Scientist: The target is ribosome maturation factor RimM from Helcococcus.

Target sequence: MQIMNKIKVGKIINTHGIKGELKISKTGVESFDRDIPYYIGNDNIEYSIEKVRKRKDNVMITLKGFNNINKVLKFKDKDIFINEGDMIGLDDDEYYINELIDMEVYNQDNHKIGVIKDVLKYDVNDIYIVKSKDHEIMIPAVKEFILSVDLDNRKIVVKLIEGM

Starting minibinder sequence: MSRERFERYFGQAARSVSFYIYEKTGRPVSDGIMARARAYLEEVQPSSLKEMFEEMLPFVEEEIEKEQ

Predicted structure:
């Protein structure tokens, strides 16, 4: 099983009612009404959204096959993610790039190395330019180097190698 | 920029350009074009990593167009 980059699209802040509704504090543009895989917490289980009810500041969802409160209590306080390839507006790269600017970048040891200064778009792969205190770092936006992207906490974790 | 920073930035940009050329052509980038790119960048003195990478792009395009 290969590790895929995941984008945090919300946090499950509570359950609602007895029929397994989950209240989501969403981040960004994800509508939660698409037939794509969703991921919760740190497990690699694919979840499908069954129903969506939209609110001004949050979203209520149900998960296919999870239709009562007892099945969903375990999801409280967990983050919900999608694959990077399923990001809304993949053909609208300007929005995704704007969300990345100024995000904090950490290495695998959770040491802050800088912030995203720019994103260079190319058909082979994107390139992140990271501004550190006294220099810049070019990081290819591929899964070997980009370990996680958290748009809600505005944090990116990367793998650095010598020469970067 | 300082010589140390130039070498660090050039190395990073050259790596990305070389990978891009290989993906497009199936061949390694020629030594000649990288030497020309370095000489040009030493004269232009780019002020950022982004600028250095972007100033290399005409050389990338030239290398790819050799493909016929």
């Amino acid at each position: 099983m290969q590790i895929m980059n995941k984008i945090k699209v919300g946090k499950i802040i509570n359950t609602h009612g007895i029929k397994g509704e989950l209240k989501i504090s969403k981040t960004g543009v994800e509508s939660f009404d698409r037939d794509i895989p969703y991921y919760i917490g740190n497990d690699n289980i694919e979840y499908s959204i069954e129903k969506v009810r939209k609110r001004k500041d949050n979203v209520m969802i149900t998960l296919k096959g999870f239709n009562n409160i007892n099945k969903v209590l375990k999801f409280k306080d967990k983050d919900i993610f999608i694959n990077e390839g399923d990001m809304i507006g993949l053909d609208d790269d300007e929005y995704y790039i704007n969300e990345l600017i100024d995000m904090e970048v950490y290495n695998q040891d959770n040491h802050k190395i800088g912030v995203i200064k720019d994103v260079l778009k190319y058909d082979v792969n994107d390139i992140y330019i990271v501004k550190s205190k006294d220099h810049e770092i070019m990081i290819p936006a591929v899964k070997e180097f980009i370990l996680s992207v958290d748009l809600d906490n505005r944090k990116i974790v990367v793998k650095l190698i010598e020469g970067m | 920029m300082s010589r140390e920073r130039f070498e660090r930035y050039f190395g990073q940009a050259a790596r990305s350009v070389s990978f891009y050329i290989y993906e497009k052509t199936g061949r390694p980038v020629s030594d000649g074009i990288m030497a020309r790119a370095r000489a040009y960048l030493e004269e232009v003195q780019p002020s950022s990593l982004k600028e250095m990478f972007e100033e290399m792009l005409p050389f990338v395009e030239e290398e790819i167009e050799k493909e016929q």

Colleague: All the structures and effects we discuss are predictions from a structural model, plausible but not confirmed by measurement.

Scientist: What does L49P do? The binder's Leu49, in helix 3, rests against target Ile129, Glu136, Ile137 and Met138, and its backbone hydrogen-bonds to Glu136.

Colleague: The modelled interaction is about the same, so the starting design remains the current lead. Pro49 touches only target Glu136, and binder Arg5 and Tyr9 lose hydrogen bonds to the target's backbone. New contacts may compensate: binder Arg15 meets target Ile161, and binder Phe19 meets target Glu144 and Phe145.

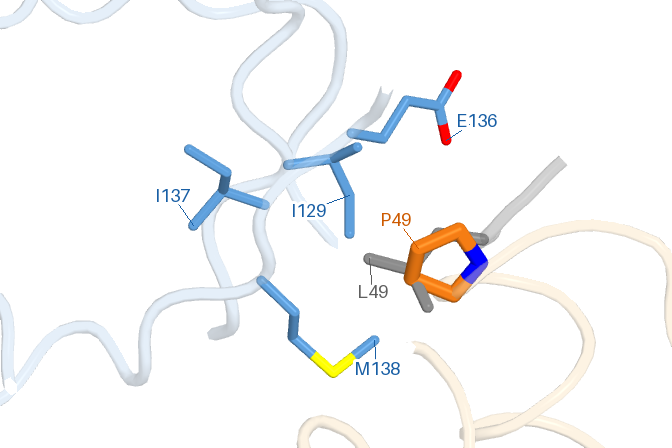
L49P, with the old side chain in gray, the new one in orange, and target Ile129, Glu136, Ile137 and Met138 in blue. Dashes in these pictures mark polar contacts in a single prediction; the text follows the consensus of the predictions, so the two can differ.

Scientist: And S48E? Ser48 sits in a binder loop and just grazes target Lys117 and Glu136.

Colleague: That weakens the modelled interaction. The variant has no reliable predicted placement, so there are no new contacts to interpret. One possibility is that the added negative charge repels target Glu136.

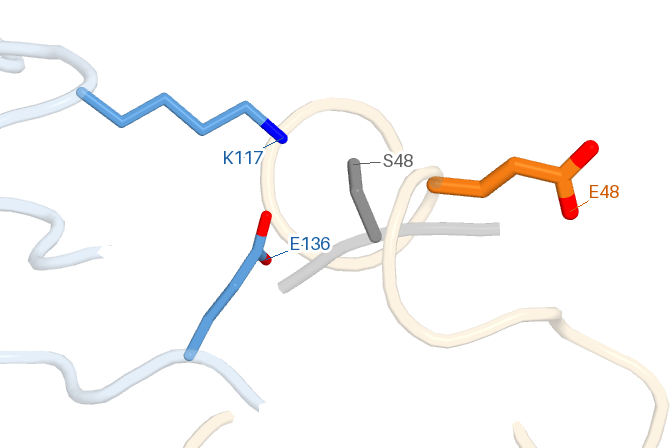
S48E, overlaid on the earlier design's pose, beside target Lys117 and Glu136.

Scientist: Binder Phe53, in helix 3, nestles among target Leu120, Tyr122, Ile127 and Met138. What happens with F53I?

Colleague: The modelled interaction gets weaker, and the binder's position becomes uncertain. Isoleucine is still hydrophobic, but it is shorter and probably cannot cover this patch as the flat ring does.

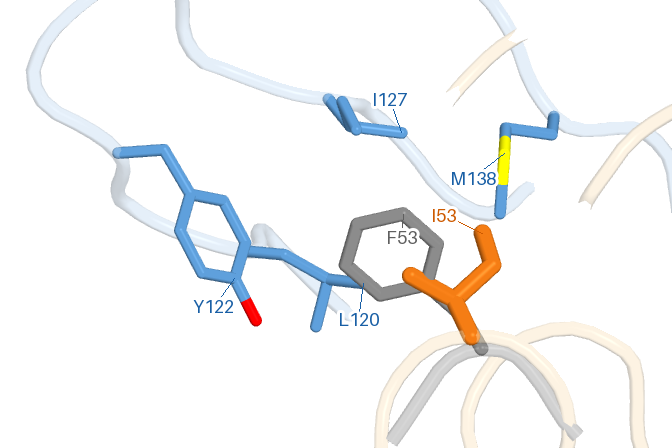
F53I, overlaid on the earlier design's pose, with target Leu120, Tyr122, Ile127 and Met138.

Scientist: What about S48H, at the loop serine that brushes target Lys117 and Glu136?

Colleague: It gives a weaker modelled interaction, with no dependable arrangement of the complex. Histidine is mostly neutral, so negative charge cannot explain both mutations here. Both replacements are larger than serine, which suggests that the loop prefers a small residue.

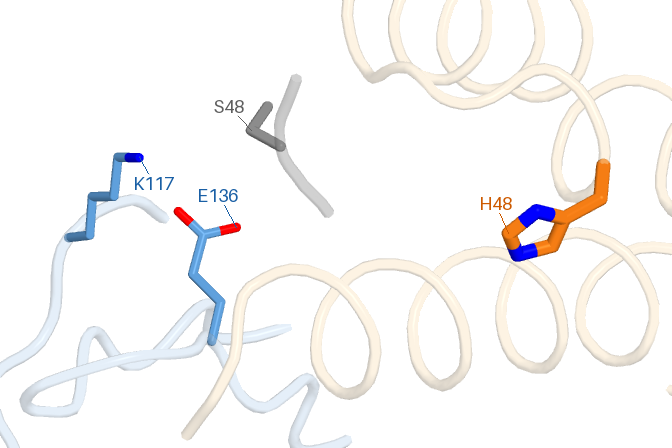
S48H, superimposed on the earlier design's pose, near target Lys117 and Glu136.

Scientist: How does F53L fare? It replaces the binder ring lying against target Leu120, Tyr122, Ile127 and Met138.

Colleague: The modelled interaction weakens, and the binder cannot be placed with confidence. Leucine branches farther from the backbone than isoleucine and suits helices well, so the likelier shared problem is the loss of the broad aromatic surface.

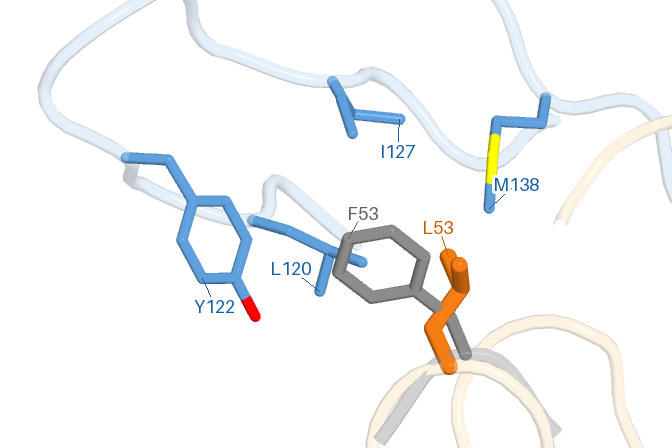
F53L, superimposed on the earlier design's pose, among target Leu120, Tyr122, Ile127 and Met138.

Scientist: And F53V, where the phenylalanine touches those same four target residues?

Colleague: Valine also makes the modelled interaction weaker than the current lead's, leaving the docking unresolved. All three aliphatic replacements fit the idea that this patch needs phenylalanine's size and shape as well as its hydrophobicity.

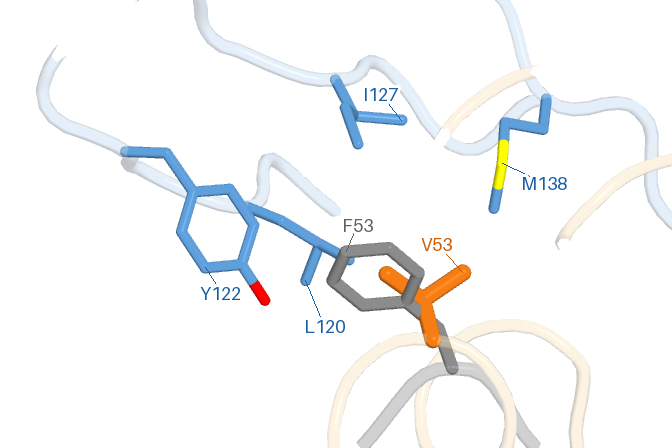
F53V with target Leu120, Tyr122, Ile127 and Met138.

Scientist: One turn along helix 3, binder Leu57 leans on target Tyr122. What does L57Y change?

Colleague: The modelled interaction holds about level, and the mutation is not kept. Tyr57 still contacts target Tyr122, while binder Tyr20 gains a hydrogen bond to the backbone of target Asp123. Leucine apparently supplies enough contact at this spot already.

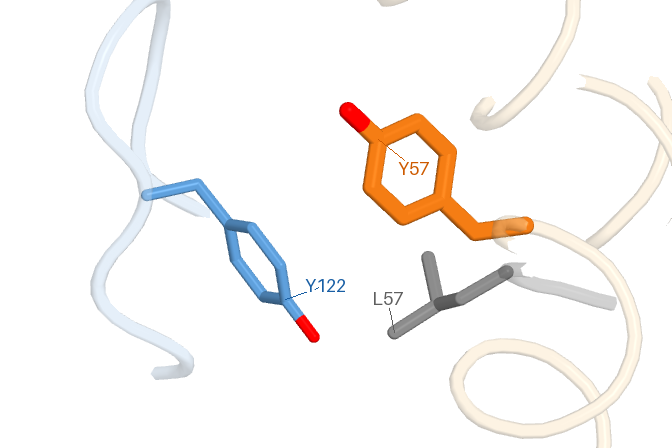
L57Y beside target Tyr122, with the old binder overlaid on the new pose.

Scientist: Binder Glu62, also in helix 3, has no consistent contact with the target. What comes of E62D?

Colleague: The modelled interaction gets much stronger, and this variant becomes the current lead. Asp62 forms a salt bridge with target Arg53, binder Pro58 meets target Arg55, and binder Phe19 meets target Phe145. Meanwhile, binder Tyr20 and Lys24 lose their polar links to target Asp123, and binder Leu49 loses its backbone hydrogen bond.

Aspartate carries the same charge on a shorter side chain, which may position it better for the arginine. With contacts shifting on two helices, though, the salt bridge may be only part of the explanation.

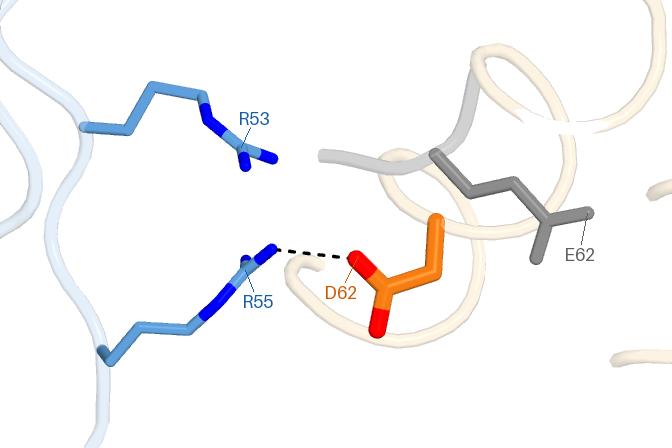
E62D with target Arg53 and Arg55, the old binder overlaid on the new pose.

Scientist: With E62D carried forward, what does K50L do? Binder Lys50 makes a salt bridge to target Asp118 and lies against target Leu120.

Colleague: It leaves the modelled interaction much weaker. Leu50 still touches target Leu120 but cannot pair with the aspartate. Binder Leu49 also loses target Ile129, binder Pro58 loses target Arg55, and a salt bridge from binder Glu61 to target Arg53 disappears. The lysine's charge may help hold all of helix 3 in place.

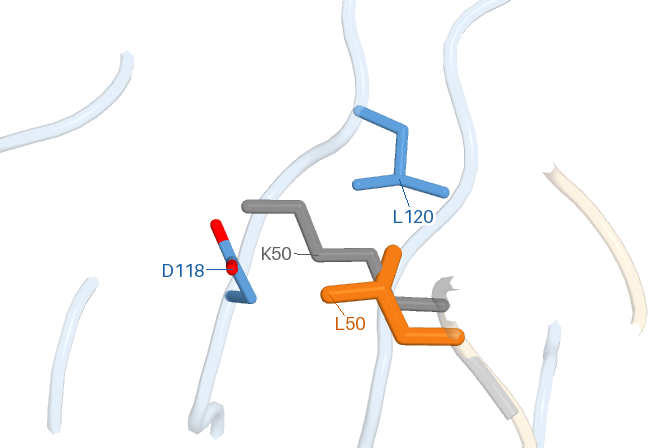
K50L next to target Asp118 and Leu120.

Scientist: In helix 1, binder Ala13 makes only glancing contact with target Met138. How about A13F?

Colleague: The modelled interaction weakens sharply, and no convincing bound arrangement emerges. Target Met138 already has binder Leu49 and Phe53 against it, so there is probably too little room for another ring.

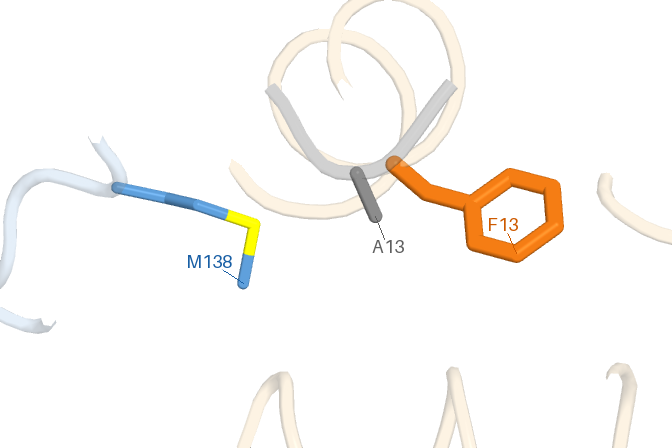
A13F, overlaid on the earlier design's pose, near target Met138.

Scientist: Binder Tyr20, farther along helix 1, now sits against target Tyr122 and Val124. What follows from Y20S?

Colleague: A much weaker modelled interaction, with the binder's placement in doubt. Serine retains a hydroxyl but has neither the ring nor its reach, so it likely leaves those target side chains uncovered.

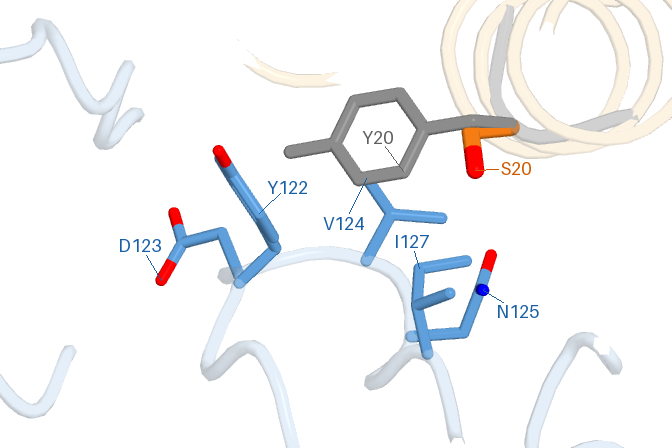
Y20S, superimposed on the earlier design's pose, with target Tyr122, Asp123, Val124, Asn125 and Ile127.

Scientist: And K24M? In the current lead, Lys24 of helix 1 touches target Val124.

Colleague: Here the modelled interaction gets weaker. Met24 keeps that contact, and binder Tyr20 gains a hydrogen bond to the backbone of target Val124, but binder Pro58 parts from target Arg55. The local contacts don't explain the result. Lysine's positive charge might still help near target Asp123, even without a steady salt bridge.

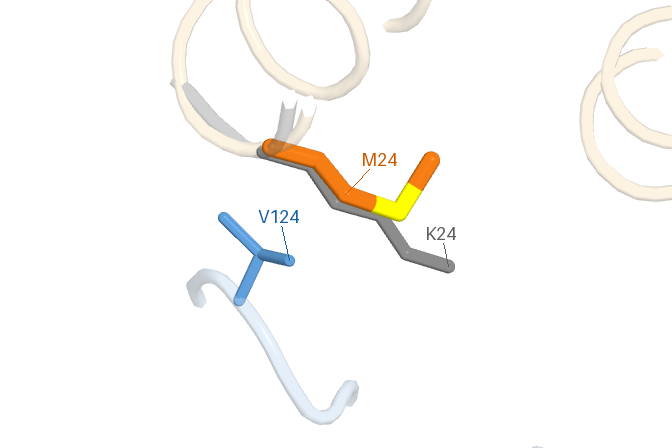
K24M beside target Val124, with the old binder superimposed on the new pose.

Scientist: What does Y20L do in place of the binder tyrosine that covers target Tyr122 and Val124?

Colleague: The modelled interaction becomes far weaker. Leu20 touches both residues, and binder Gln12 gains contact with target Met164. Over on helix 3, however, binder Glu61 and Asp62 lose their salt bridges to target Arg53, and binder Pro58 loses target Arg55. Taken with Y20S, this suggests that tyrosine's size and shape help set how the whole binder sits.

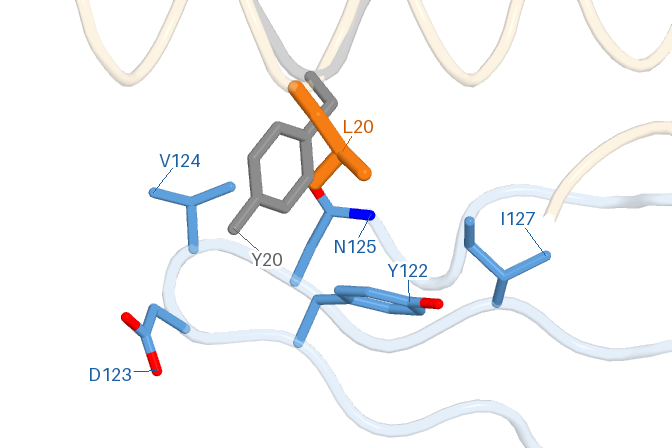
Y20L with target Tyr122, Asp123, Val124, Asn125 and Ile127.

Scientist: Binder Pro58 rests on target Arg55. What is the effect of P58G?

Colleague: Glycine weakens the modelled interaction. It makes no lasting target contact, and binder Glu61 loses its salt bridge to target Arg53. Removing the proline ring takes away contact surface and may also loosen this stretch of helix 3.

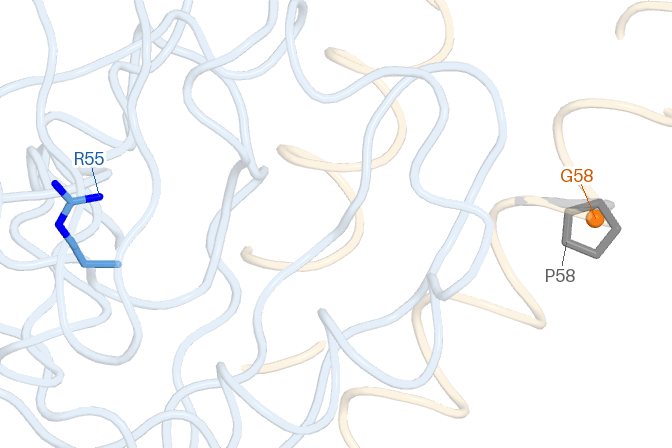
P58G beside target Arg55.

Scientist: What about R15F? Binder Arg15, in helix 1, touches target Ile161 and hydrogen-bonds to the backbone of target Gly163.

Colleague: The modelled interaction gets stronger, so R15F joins E62D in the current lead. Phe15 gives up the hydrogen bond but lies against target Pro140, Phe145, Ile161 and Met164. Binder Phe19 also reaches target Pro140, and binder Arg8 meets target His135. The residues around Phe15 are nonpolar, so a ring probably suits them better than arginine's charged tip, which is costly to shield from water.

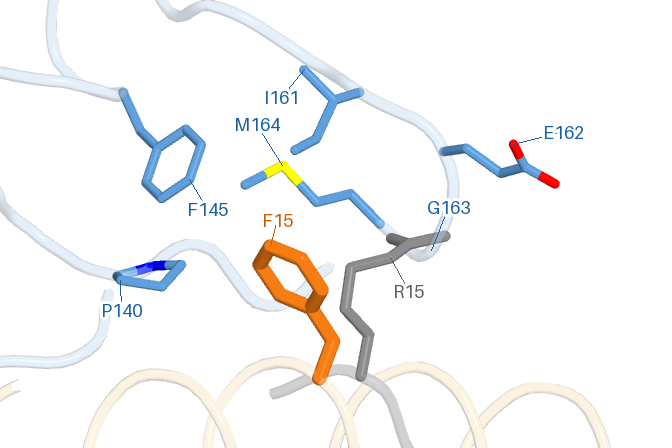
R15F with target Pro140, Phe145, Ile161, Glu162, Gly163 and Met164.

Scientist: And R8L, at the helix 1 arginine that now contacts target His135?

Colleague: The modelled interaction is essentially unchanged, and the current lead keeps Arg8. Leu8 also touches target His135, and binder Gln12 picks up target Ile137. The contact with the histidine seems not to require a charge.

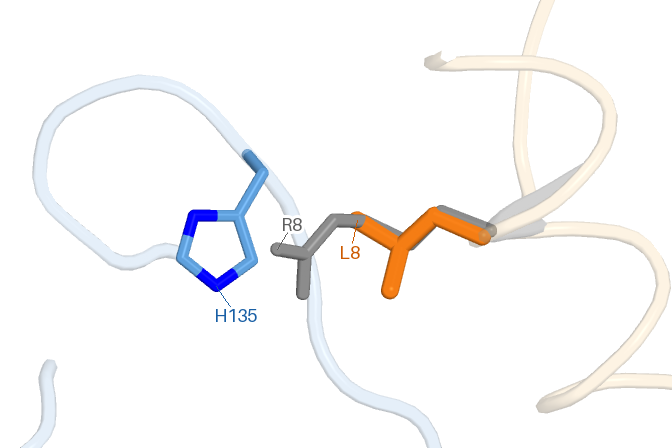
R8L next to target His135.

Scientist: Which design comes out best overall?

Colleague: The R15F/E62D variant, whose modelled interaction is much stronger than the starting design's and whose interface is predicted with confidence.

Its sequence is: MSRERFERYFGQAAFSVSFYIYEKTGRPVSDGIMARARAYLEEVQPSSLKEMFEEMLPFVEDEIEKEQ

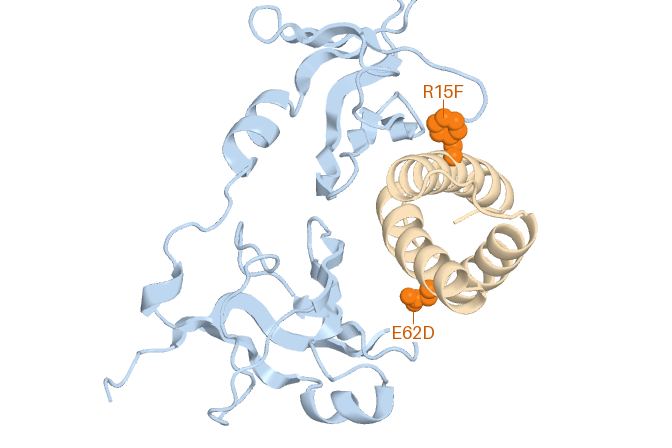
The whole final complex, with the target in pale blue, the binder in pale orange, and the R15F/E62D side chains as orange spheres.

Scientist: So what does this target want from a binder?

Colleague: The predictions favor aromatic side chains at three sites. Binder Phe53 covers target Leu120, Tyr122, Ile127 and Met138, flanked by binder Leu49 and Leu57. Binder Tyr20 lies on target Tyr122 and Val124. Binder Phe15, alongside Phe19, covers the nonpolar patch around target Pro140 and Phe145.

Around these, they favor a positive Lys50 on the binder opposite target Asp118, lysine at binder position 24, and proline at 58. Aspartate is strongly favored over glutamate at 62, although neither its salt bridge nor the proline's contact is among the final design's main predicted contacts. Binder Arg5, Tyr9 and Gln12 add hydrogen bonds to the target's backbone at Asp134, Glu136 and Met138, though no variant tests them directly.

Binder positions 8, 49 and 57 each tolerate the one replacement tried. The predictions argue against larger side chains at binder Ala13 and Ser48, against smaller nonaromatic ones at Tyr20 and Phe53, and against trading Lys24 or Lys50 for a hydrophobic residue.